The target is an XRE family transcriptional regulator from the Rhizobium/Agrobacterium group.

Target sequence: MSKSLSSAEHEQLIRMITRKRHAAGYTQEYVSKAIGQHQSYMAKLETGQRRLDVVEYIAISKVIGFDPAAELQVLATQFDLASFRG

Starting nanobody, numbered sequentially along its chain: DVQLVESGGGLVQAGGSLGLSCAASGTISKYNNMGWYRQAPGKQREMVATSNNVGLTLYADSAKGRFTISRDNAKNTVYLQMNSLKPEDTAVYYCNYVNLGVSTSILKYWGQGTQVTVSS

Modelled complex:
């Protein structure tokens, strides 16, 4: 659990989400509330303090408006299992 | 590339209404955010309203209750209905398109702008 949260792969996922949110012009608070979470949810996510499950990822994609499947395919192509395991 | 064609600006008396439209063409991503920004003389460009491809909208406080953004995804067109117009709404209104599709870079596009003038 904590290994995934601190991984380069997790950082890549979060960086992509942050870029999409900024481009769309949404604040962290707006996105957090729009998916029914506490106002600090996106801030904690974007600073690496919080894990992101697949359902939360999909919900965020619907609020921000990016293609969740296509973005996962990009991340999967870049994923390095050997690096991730250590 | 994305091209934006704006229409609907003009001169109107305070209390009146105008509708703006903006059609996007070219390399259009299914996933995008479109909207309207405005710039009054001597002021910075500010967001008025935006809408993403699933209909989620965001309004500036100055627009809430008076302006309505809508979109037709089949035509890649966004509309802004402006009611109860005030002289303070006088500005050049710019259409904005943000590509949220798969890309390593996020691309924003702007229209040429359309003048809205509200006389007292």
């Amino acid at each position: 659990m904590s290994k995934s949260l601190s991984s380069a792969e997790h950082e890549q996922l979060i960086r992509m989400i942050t870029r999409k949110r900024h481009a769309a012009g949404y604040t962290q608070e707006y996105v957090s509330k729009a998916i029914g979470q506490h106002q600090s949810y996106m801030a904690k996510l974007e600073t690496g303090q919080r894990r992101l499950d697949v359902v939360e990822y999909i919900a965020i994609s619907k609020v921000i408006g990016f293609d969740p499947a296509a973005e996962l395919q990009v991340l999967a192509t870049q994923f390095d299992l050997a690096s991730f395991r250590g | 590339d994305v091209q934006l064609v704006e229409s609907g600006g003009g001169l109107v008396q305070a209390g009146g209404s105008l509708g703006l439209s903006c059609a996007a063409s070219g390399t259009i991503s299914k996933y995008n955010n479109m909207g309207w920004y405005r710039q009054a003389p001597g002021k910075q460009r500010e967001m008025v309203a935006t809408s993403n491809n699933v209909g989620l909208t965001l309004y500036a406080d100055s627009a809430k209750g008076r302006f309505t953004i809508s979109r037709d995804n089949a035509k890649n067109t966004v509309y802004l209905q402006m009611n109860s117009l005030k002289p303070e709404d006088t500005a050049v209104y710019y259409c904005n398109y943000v590509n949220l599709g798969v890309s390593t870079s996020i691309l924003k596009y702007w229209g040429q702008g359309t003048q809205v003038t509200v006389s007292s």

All structures and binding effects here, however plausible, are computed and have not been measured.

## Mutant 1: Tyr31Gln

In the nanobody's CDR1, Tyr31 rests against the target's loop residues Gly65, Phe66 and Asp67. With glutamine in its place, predicted affinity decreases, and the starting design remains the parent sequence. The mutant cannot be placed reliably, but a flexible amide probably covers this loop less well than a flat ring.

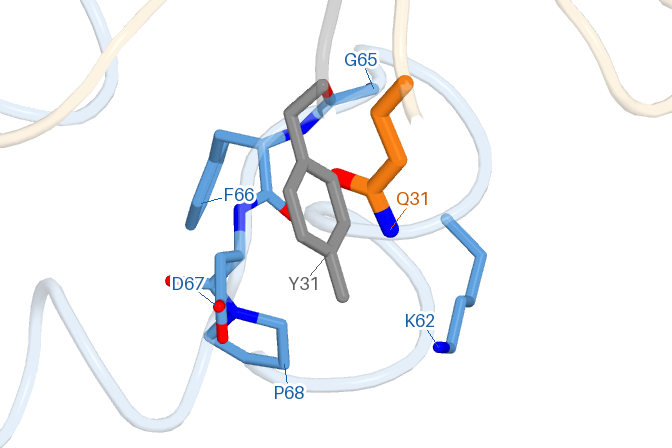
Tyr31Gln near target Gly65, Phe66 and Asp67, with the old side chain in gray, the new one in orange and target residues in blue. Here and below, any dashes link polar atoms that lie close in one sampled model; the text counts only contacts that most of the models share.

## Mutant 2: Leu100Trp and Gly101Tyr

Both swaps lie in CDR3, where Leu100 touches target Ala24 and Gly65, and the Gly101 backbone hydrogen-bonds to target Lys20. The mutant scores far below the parent sequence and is dropped. Its binding geometry is uncertain. Two adjacent bulky rings may crowd a close-fitting segment, though their effects cannot be separated.

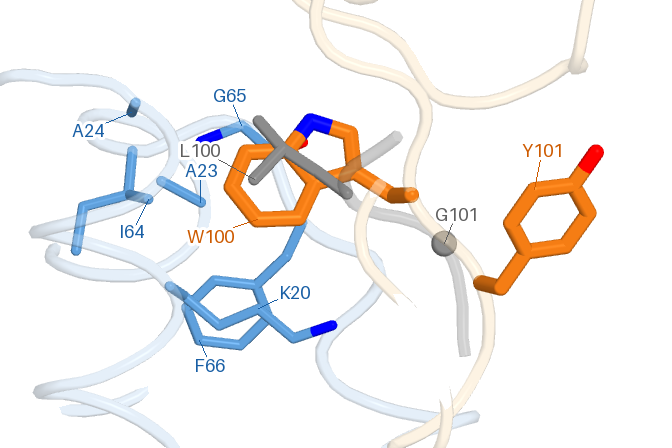
Leu100Trp and Gly101Tyr with target Lys20, Ala24, Ile64 and Gly65.

## Mutant 3: Leu100Asp

This swap changes only the leucine lying against target Ala24 and Gly65. Computed binding goes down sharply, so leucine stays. No dependable contacts emerge, but replacing a hydrophobic side chain with a carboxylate likely sacrifices packing and adds the cost of taking a charge out of water.

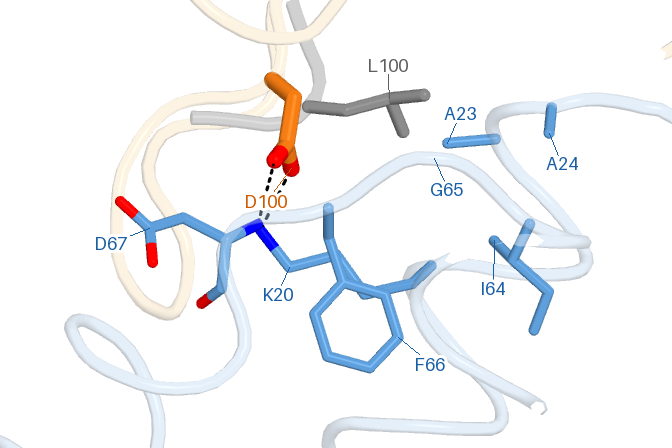
Leu100Asp among target Ala23, Ala24, Gly65 and Phe66.

## Mutant 4: Asn53Lys and Val102Tyr

Asn53 in CDR2 only grazes target Gly65, while Val102 in CDR3 leans on the target helix at Ala70 and Glu71. The double mutant is predicted to bind more weakly, and neither swap is kept. Its pose is too uncertain to show whether the added charge or the larger ring is responsible.

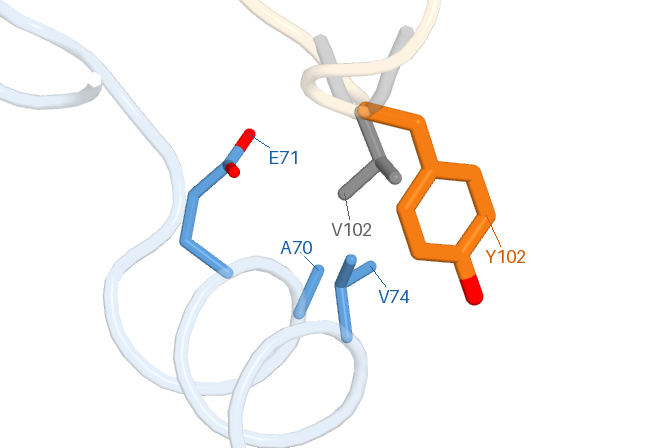
Val102Tyr beside target Ala70, Glu71 and Val74.

## Mutant 5: Asn33Pro and Gly101Lys

Asn33 in CDR1 hydrogen-bonds to the backbone of target Ala24, and Gly101 uses its own backbone to bond with target Lys20. Predicted affinity decreases greatly, leaving the parent sequence unchanged. There is no trustworthy pose to inspect. Proline lacks asparagine's hydrogen-bonding side chain and lysine lacks glycine's backbone freedom, so either could be at fault.

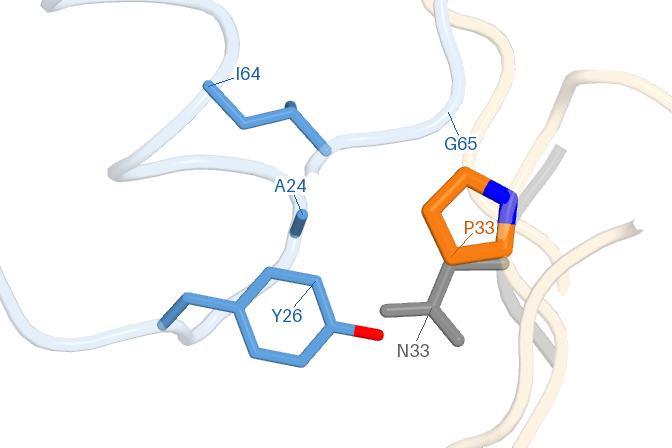
Asn33Pro with target Ala24, Tyr26, Ile64 and Gly65.

## Mutant 6: Ser103Glu

Ser103 in CDR3 has no lasting contact with the target. The glutamate mutant scores about level with the parent sequence, and serine is retained. Glutamate also finds no steady partner, which suggests that the side chain faces solvent in this design.

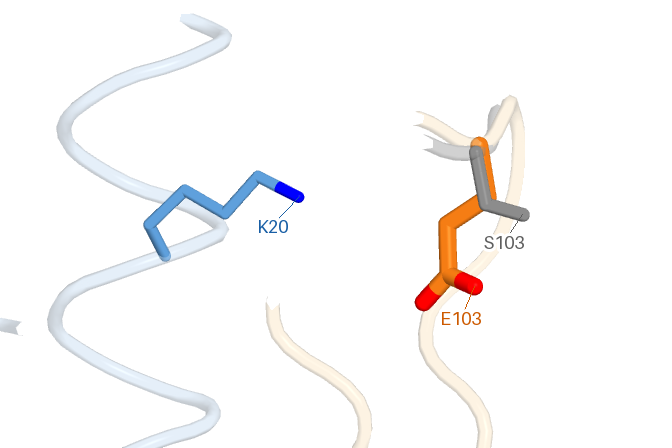
Ser103Glu shown with target Lys20.

## Mutant 7: Asn52Leu and Lys108Arg

Asn52 in CDR2 hydrogen-bonds to the backbone of target Val63, and Lys108 in CDR3 lies against target Ala23. Computed binding goes down steeply, and both swaps are discarded. The complex has no well-defined arrangement. Leucine's inability to supply that hydrogen bond is a plausible cause, although arginine may contribute.

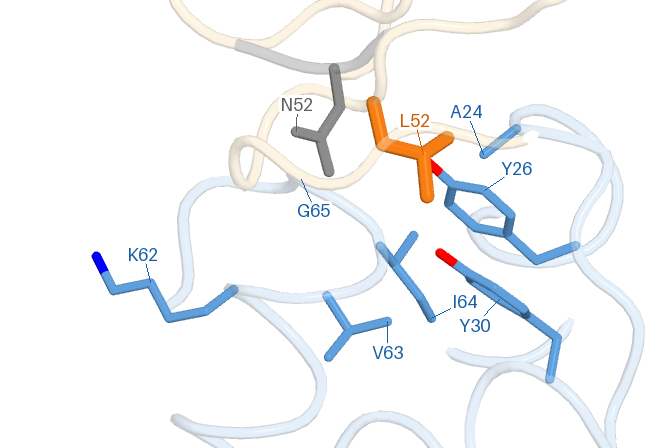
Asn52Leu, laid onto the parent sequence's pose, near target Tyr26, Lys62 and Val63.

## Mutant 8: Tyr31Thr and Ile106Phe

Tyr31 covers the target's Gly65 to Asp67 loop, and Ile106 in CDR3 touches target Lys20 and Ala23. This pair scores below the parent sequence and is set aside. Its contacts cannot be assigned with confidence. Threonine may be too small to stand in for the ring, but the swap at 106 could matter as well.

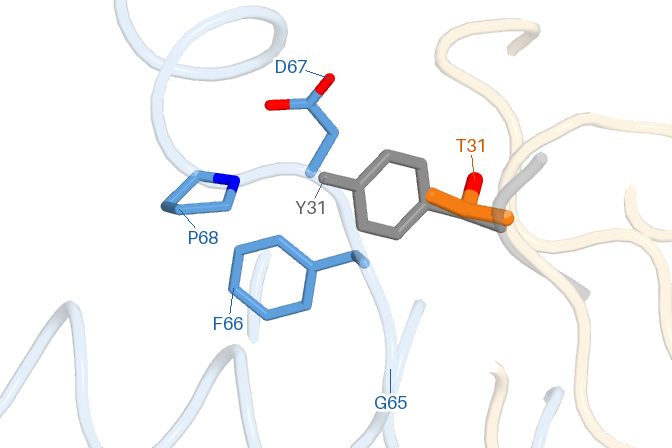
Tyr31Thr beside target Gly65, Phe66, Asp67 and Pro68.

## Mutant 9: Tyr31Arg and Asn52Tyr

These swaps replace the ring on target Gly65 to Asp67 and the amide bonded to the backbone of target Val63. The mutant is predicted to bind much more weakly and is not carried forward. No reliable pose results. Losing ring packing and a short polar anchor together may account for the drop.

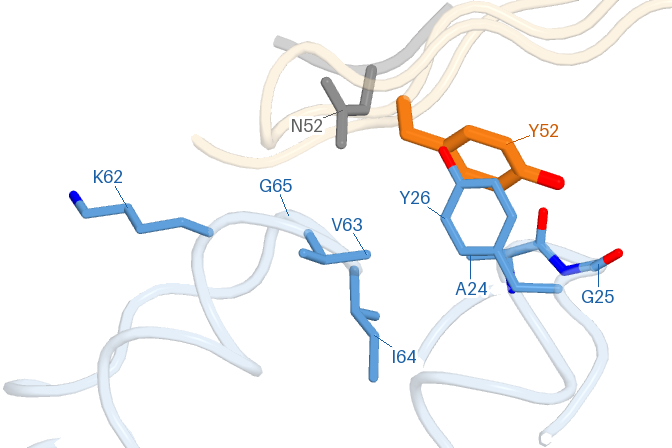
Asn52Tyr, overlaid on the parent sequence's pose, with target Tyr26, Val63 and Gly65.

## Mutant 10: Val54Ser and Leu56Phe

In CDR2, Val54 brushes target Lys62 and Leu56 sits on target Val63. Predicted affinity increases, and this mutant becomes the parent sequence.

Phe56 keeps the Val63 contact and also reaches target Ala34, while Ser54 stays marginal. Binder Asn52 gains packing on target Gly65, as does Leu100 on target Phe66, though Ile106 loses target Lys20 and Ala23. The ring spanning two hydrophobic helix residues is the likelier source of the gain, but it is not tested alone.

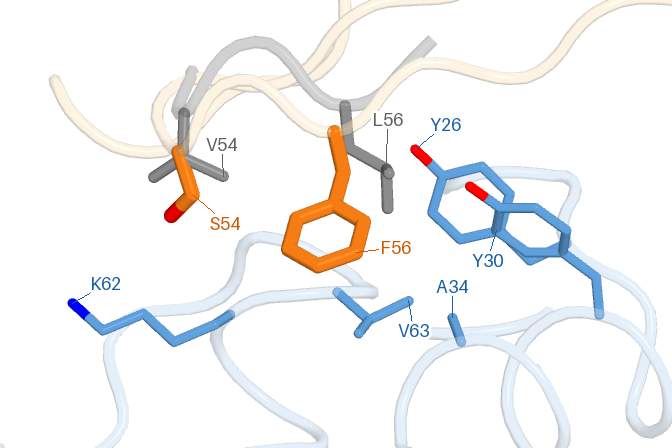
Leu56Phe and Val54Ser with target Tyr30, Ala34, Lys62 and Val63.

## Mutant 11: Thr50Leu

Thr50 in CDR2 makes only glancing contact with target Tyr26. With leucine there, computed binding goes up, and the swap joins the parent sequence.

Leu50 settles against target Gly25. New backbone hydrogen bonds link binder Phe56 to target Tyr26 and binder Ser103 to target Glu71, and Ile106 meets target Arg19. Binder Asn33 loses a hydrogen bond to Tyr26, and Asn52 loses its packing on target Gly65. The longer nonpolar side chain probably fills space beside the target loop and helps reseat the binder.

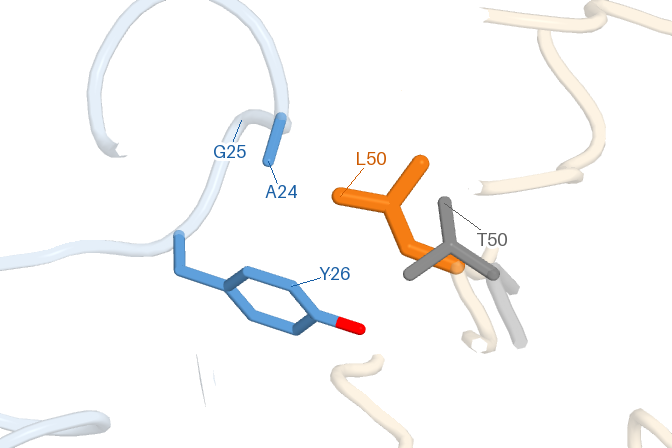
Thr50Leu next to target Ala24, Gly25 and Tyr26.

## Mutant 12: Tyr31Arg and Phe56Val

Tyr31 lies along target Gly65 to Asp67, while Phe56 touches target Ala34, Lys62 and Val63 and bonds through its backbone to Tyr26. The mutant scores far below the parent sequence, so both rings stay.

Arg31 contacts target Phe66 and Asp67 and hydrogen-bonds to the Phe66 backbone, but brings positive charge close to target Lys62. Val56 keeps the backbone bond yet packs only against Val63, and binder Leu100 loses Phe66. Charge repulsion and reduced hydrophobic coverage may both contribute.

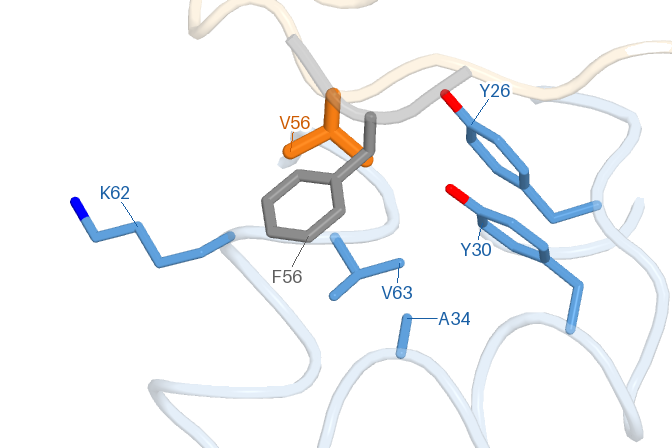
Phe56Val with target Tyr26, Ala34, Lys62 and Val63.

## Mutant 13: Leu58Lys and Gly101Glu

Leu58 in CDR2 rests on target Tyr26 and Tyr30, and Gly101 holds its backbone bond to target Lys20. Predicted affinity decreases markedly, and the pair is rejected.

Those contacts all survive, but Glu101 sits near the target's similarly charged Asp67. Binder Tyr31 also loses target Gly65, and Ser103 loses its bond to target Glu71. Repulsion from Asp67 is a reasonable explanation, though a cost from Lys58 cannot be excluded.

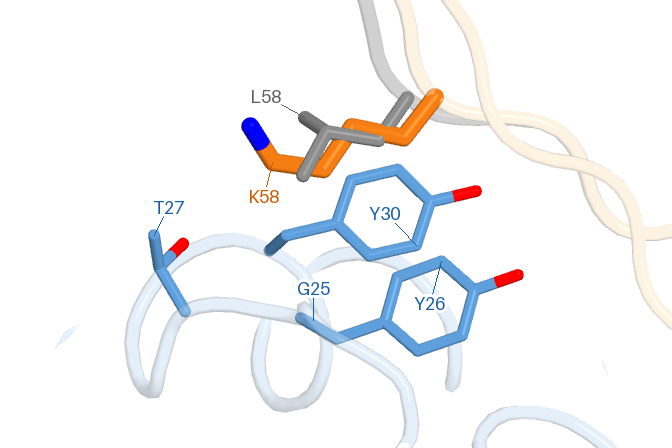
Leu58Lys beside target Gly25, Tyr26, Thr27 and Tyr30.

## Mutant 14: Tyr31Phe

This swap removes the hydroxyl from the ring lying on target Gly65, Phe66 and Asp67. Computed binding is essentially unchanged, and the parent sequence keeps tyrosine. Phenylalanine touches the same residues, suggesting that the ring does the work and the hydroxyl is dispensable.

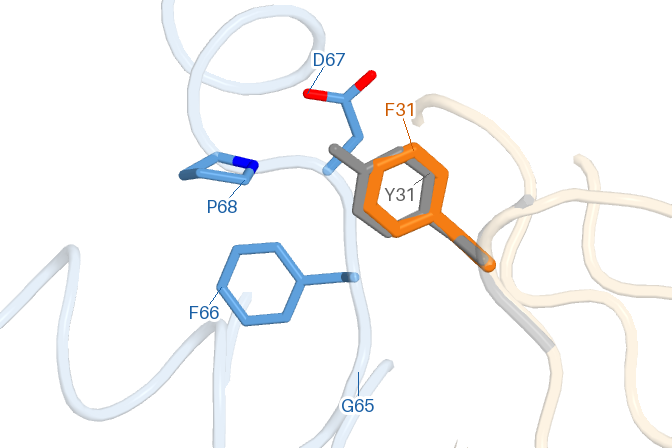
Tyr31Phe alongside target Gly65, Phe66 and Asp67.

## Mutant 15: Thr57Leu and Leu100Arg

Thr57 in CDR2 makes a backbone hydrogen bond to target Tyr30. Leu100 is by now surrounded by target Lys20, Ala23, Ala24, Ile64, Gly65 and Phe66. The mutant is predicted to bind far more weakly and is dropped. Its placement is unresolved. Arginine probably suits this largely nonpolar pocket poorly, as aspartate seems to, but Thr57Leu may share the blame.

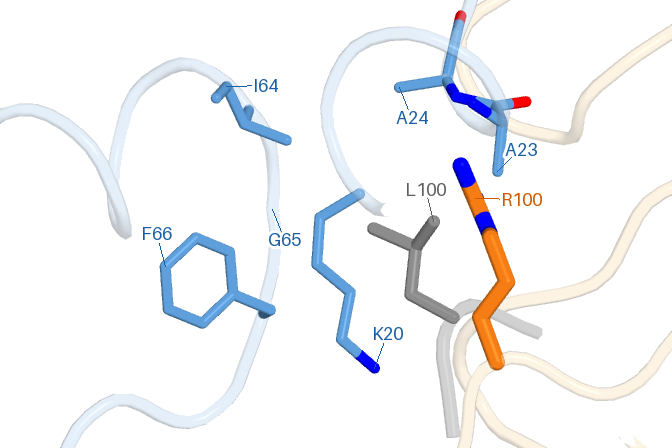
Leu100Arg among target Lys20, Ala24, Ile64 and Phe66.

## Mutant 16: Tyr31Phe, Leu58Gln and Leu100Met

Tyr31 covers target Gly65 to Asp67, Leu58 touches target Tyr26 and Tyr30, and Leu100 fills the pocket around target Ala24 and Gly65. Together the swaps score above the parent sequence, and all three are adopted.

Gln58 still lies against both tyrosines and adds hydrogen bonds to target Thr27 and the backbone of Gly25 and Thr27. Met100 contacts target Lys20, Ala24, Gly65 and Phe66, and Phe31 preserves the ring contacts. Binder Leu50 also gains target Tyr26, and the Ser103 backbone bonds to target Arg19. Since Tyr31Phe alone is neutral, the gain likely comes from glutamine's hydrogen bonds, methionine's flexible fit, or both.

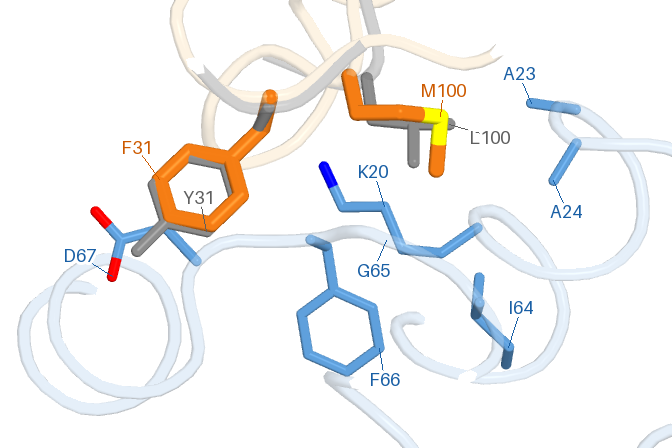
Leu100Met and Tyr31Phe with target Lys20, Ala24, Gly65, Phe66 and Asp67.

## Mutant 17: Met100Tyr

Met100 nestles among target Lys20, Ala24, Gly65 and Phe66. On swapping it for tyrosine, computed binding goes down by a wide margin, so methionine stays.

Tyr100 hydrogen-bonds to the backbone of target Lys20 and Ile64 but no longer packs against Ala24, and binder Val102 loses target Ala70. The rigid ring seems too bulky for the pocket, and its new bonds apparently do not compensate.

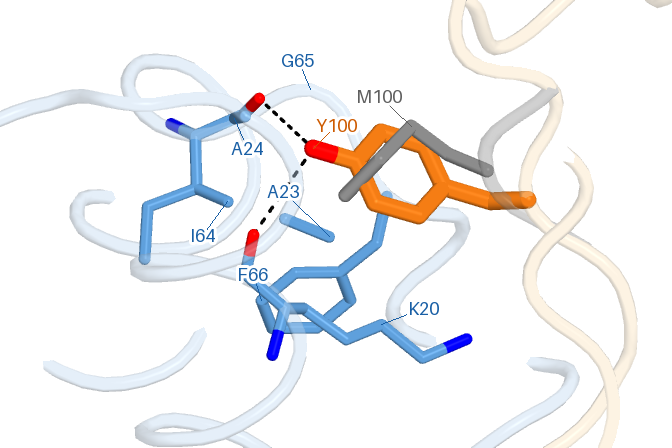
Met100Tyr amid target Lys20, Ala24, Ile64 and Phe66.

## Mutant 18: Leu50Glu, Gly101Tyr and Ile106Tyr

Leu50 touches target Gly25 and Tyr26, the Gly101 backbone bonds to target Lys20, and Ile106 lies on target Arg19, Lys20 and Ala23. Predicted affinity decreases sharply, and the parent sequence stands.

Glu50 only skims target Ala24 and Tyr26. Nearby, binder Asn52 and Phe56 lose their backbone bonds to Tyr26, and Gln58 loses its bond to the target's Thr27 backbone. Tyr101 keeps the Lys20 bond, while Tyr106 gives up packing on Lys20 and bonds to the Arg19 backbone. A charge at 50 may loosen the CDR2 network, although no swap is isolated here.

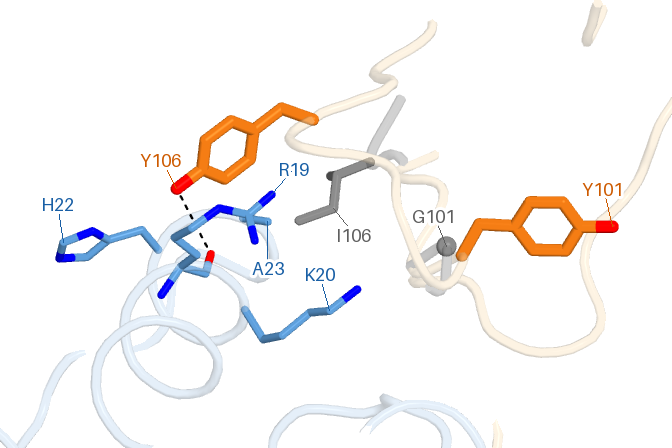
Ile106Tyr and Gly101Tyr near target Arg19, Lys20, His22 and Ala23.

## Final design

The best design is mutant 16, which carries Tyr31Phe, Thr50Leu, Val54Ser, Leu56Phe, Leu58Gln and Leu100Met. It is predicted to bind far more tightly than the starting nanobody, with a confidently modelled interface.

Final sequence: DVQLVESGGGLVQAGGSLGLSCAASGTISKFNNMGWYRQAPGKQREMVALSNNSGFTQYADSAKGRFTISRDNAKNTVYLQMNSLKPEDTAVYYCNYVNMGVSTSILKYWGQGTQVTVSS

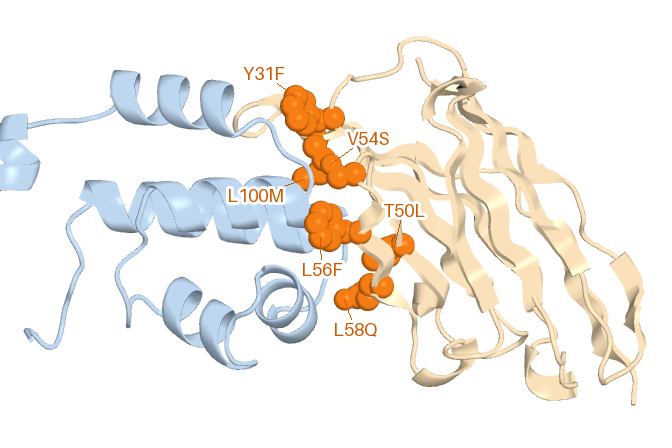
The whole final complex, with the target in pale blue, the binder in pale orange and side chains that differ from the start as orange spheres.

## What the target wants from a binder

The predictions favor a flexible, medium-sized hydrophobic residue, leucine or methionine, at binder position 100, between the target's Lys20 to Ala24 helix segment and its Gly65 loop. At position 31 they favor an aromatic ring over target Gly65 to Asp67, with tyrosine and phenylalanine about equal.

In CDR2, the favored combination has Leu50 against target Gly25 and Tyr26, Phe56 across target Ala34 and Val63, and Gln58 bonding to target Gly25 and Thr27. Of these, only Leu50 is tested alone. Binder Asn33 and Asn52 anchor to the target backbone from Lys62 to Ile64, and Gly101 bonds to target Lys20. Every mutant replacing one of these three scores far lower, though always with other swaps present.

The predictions argue against charge or large rings at 100 and against losing the ring at 31. Combined swaps also caution against shrinking 56, putting an acid at 50, and placing positive charge near target Lys62 or negative charge near target Asp67. Added hydrogen bonds appear useful when the surrounding packing is preserved.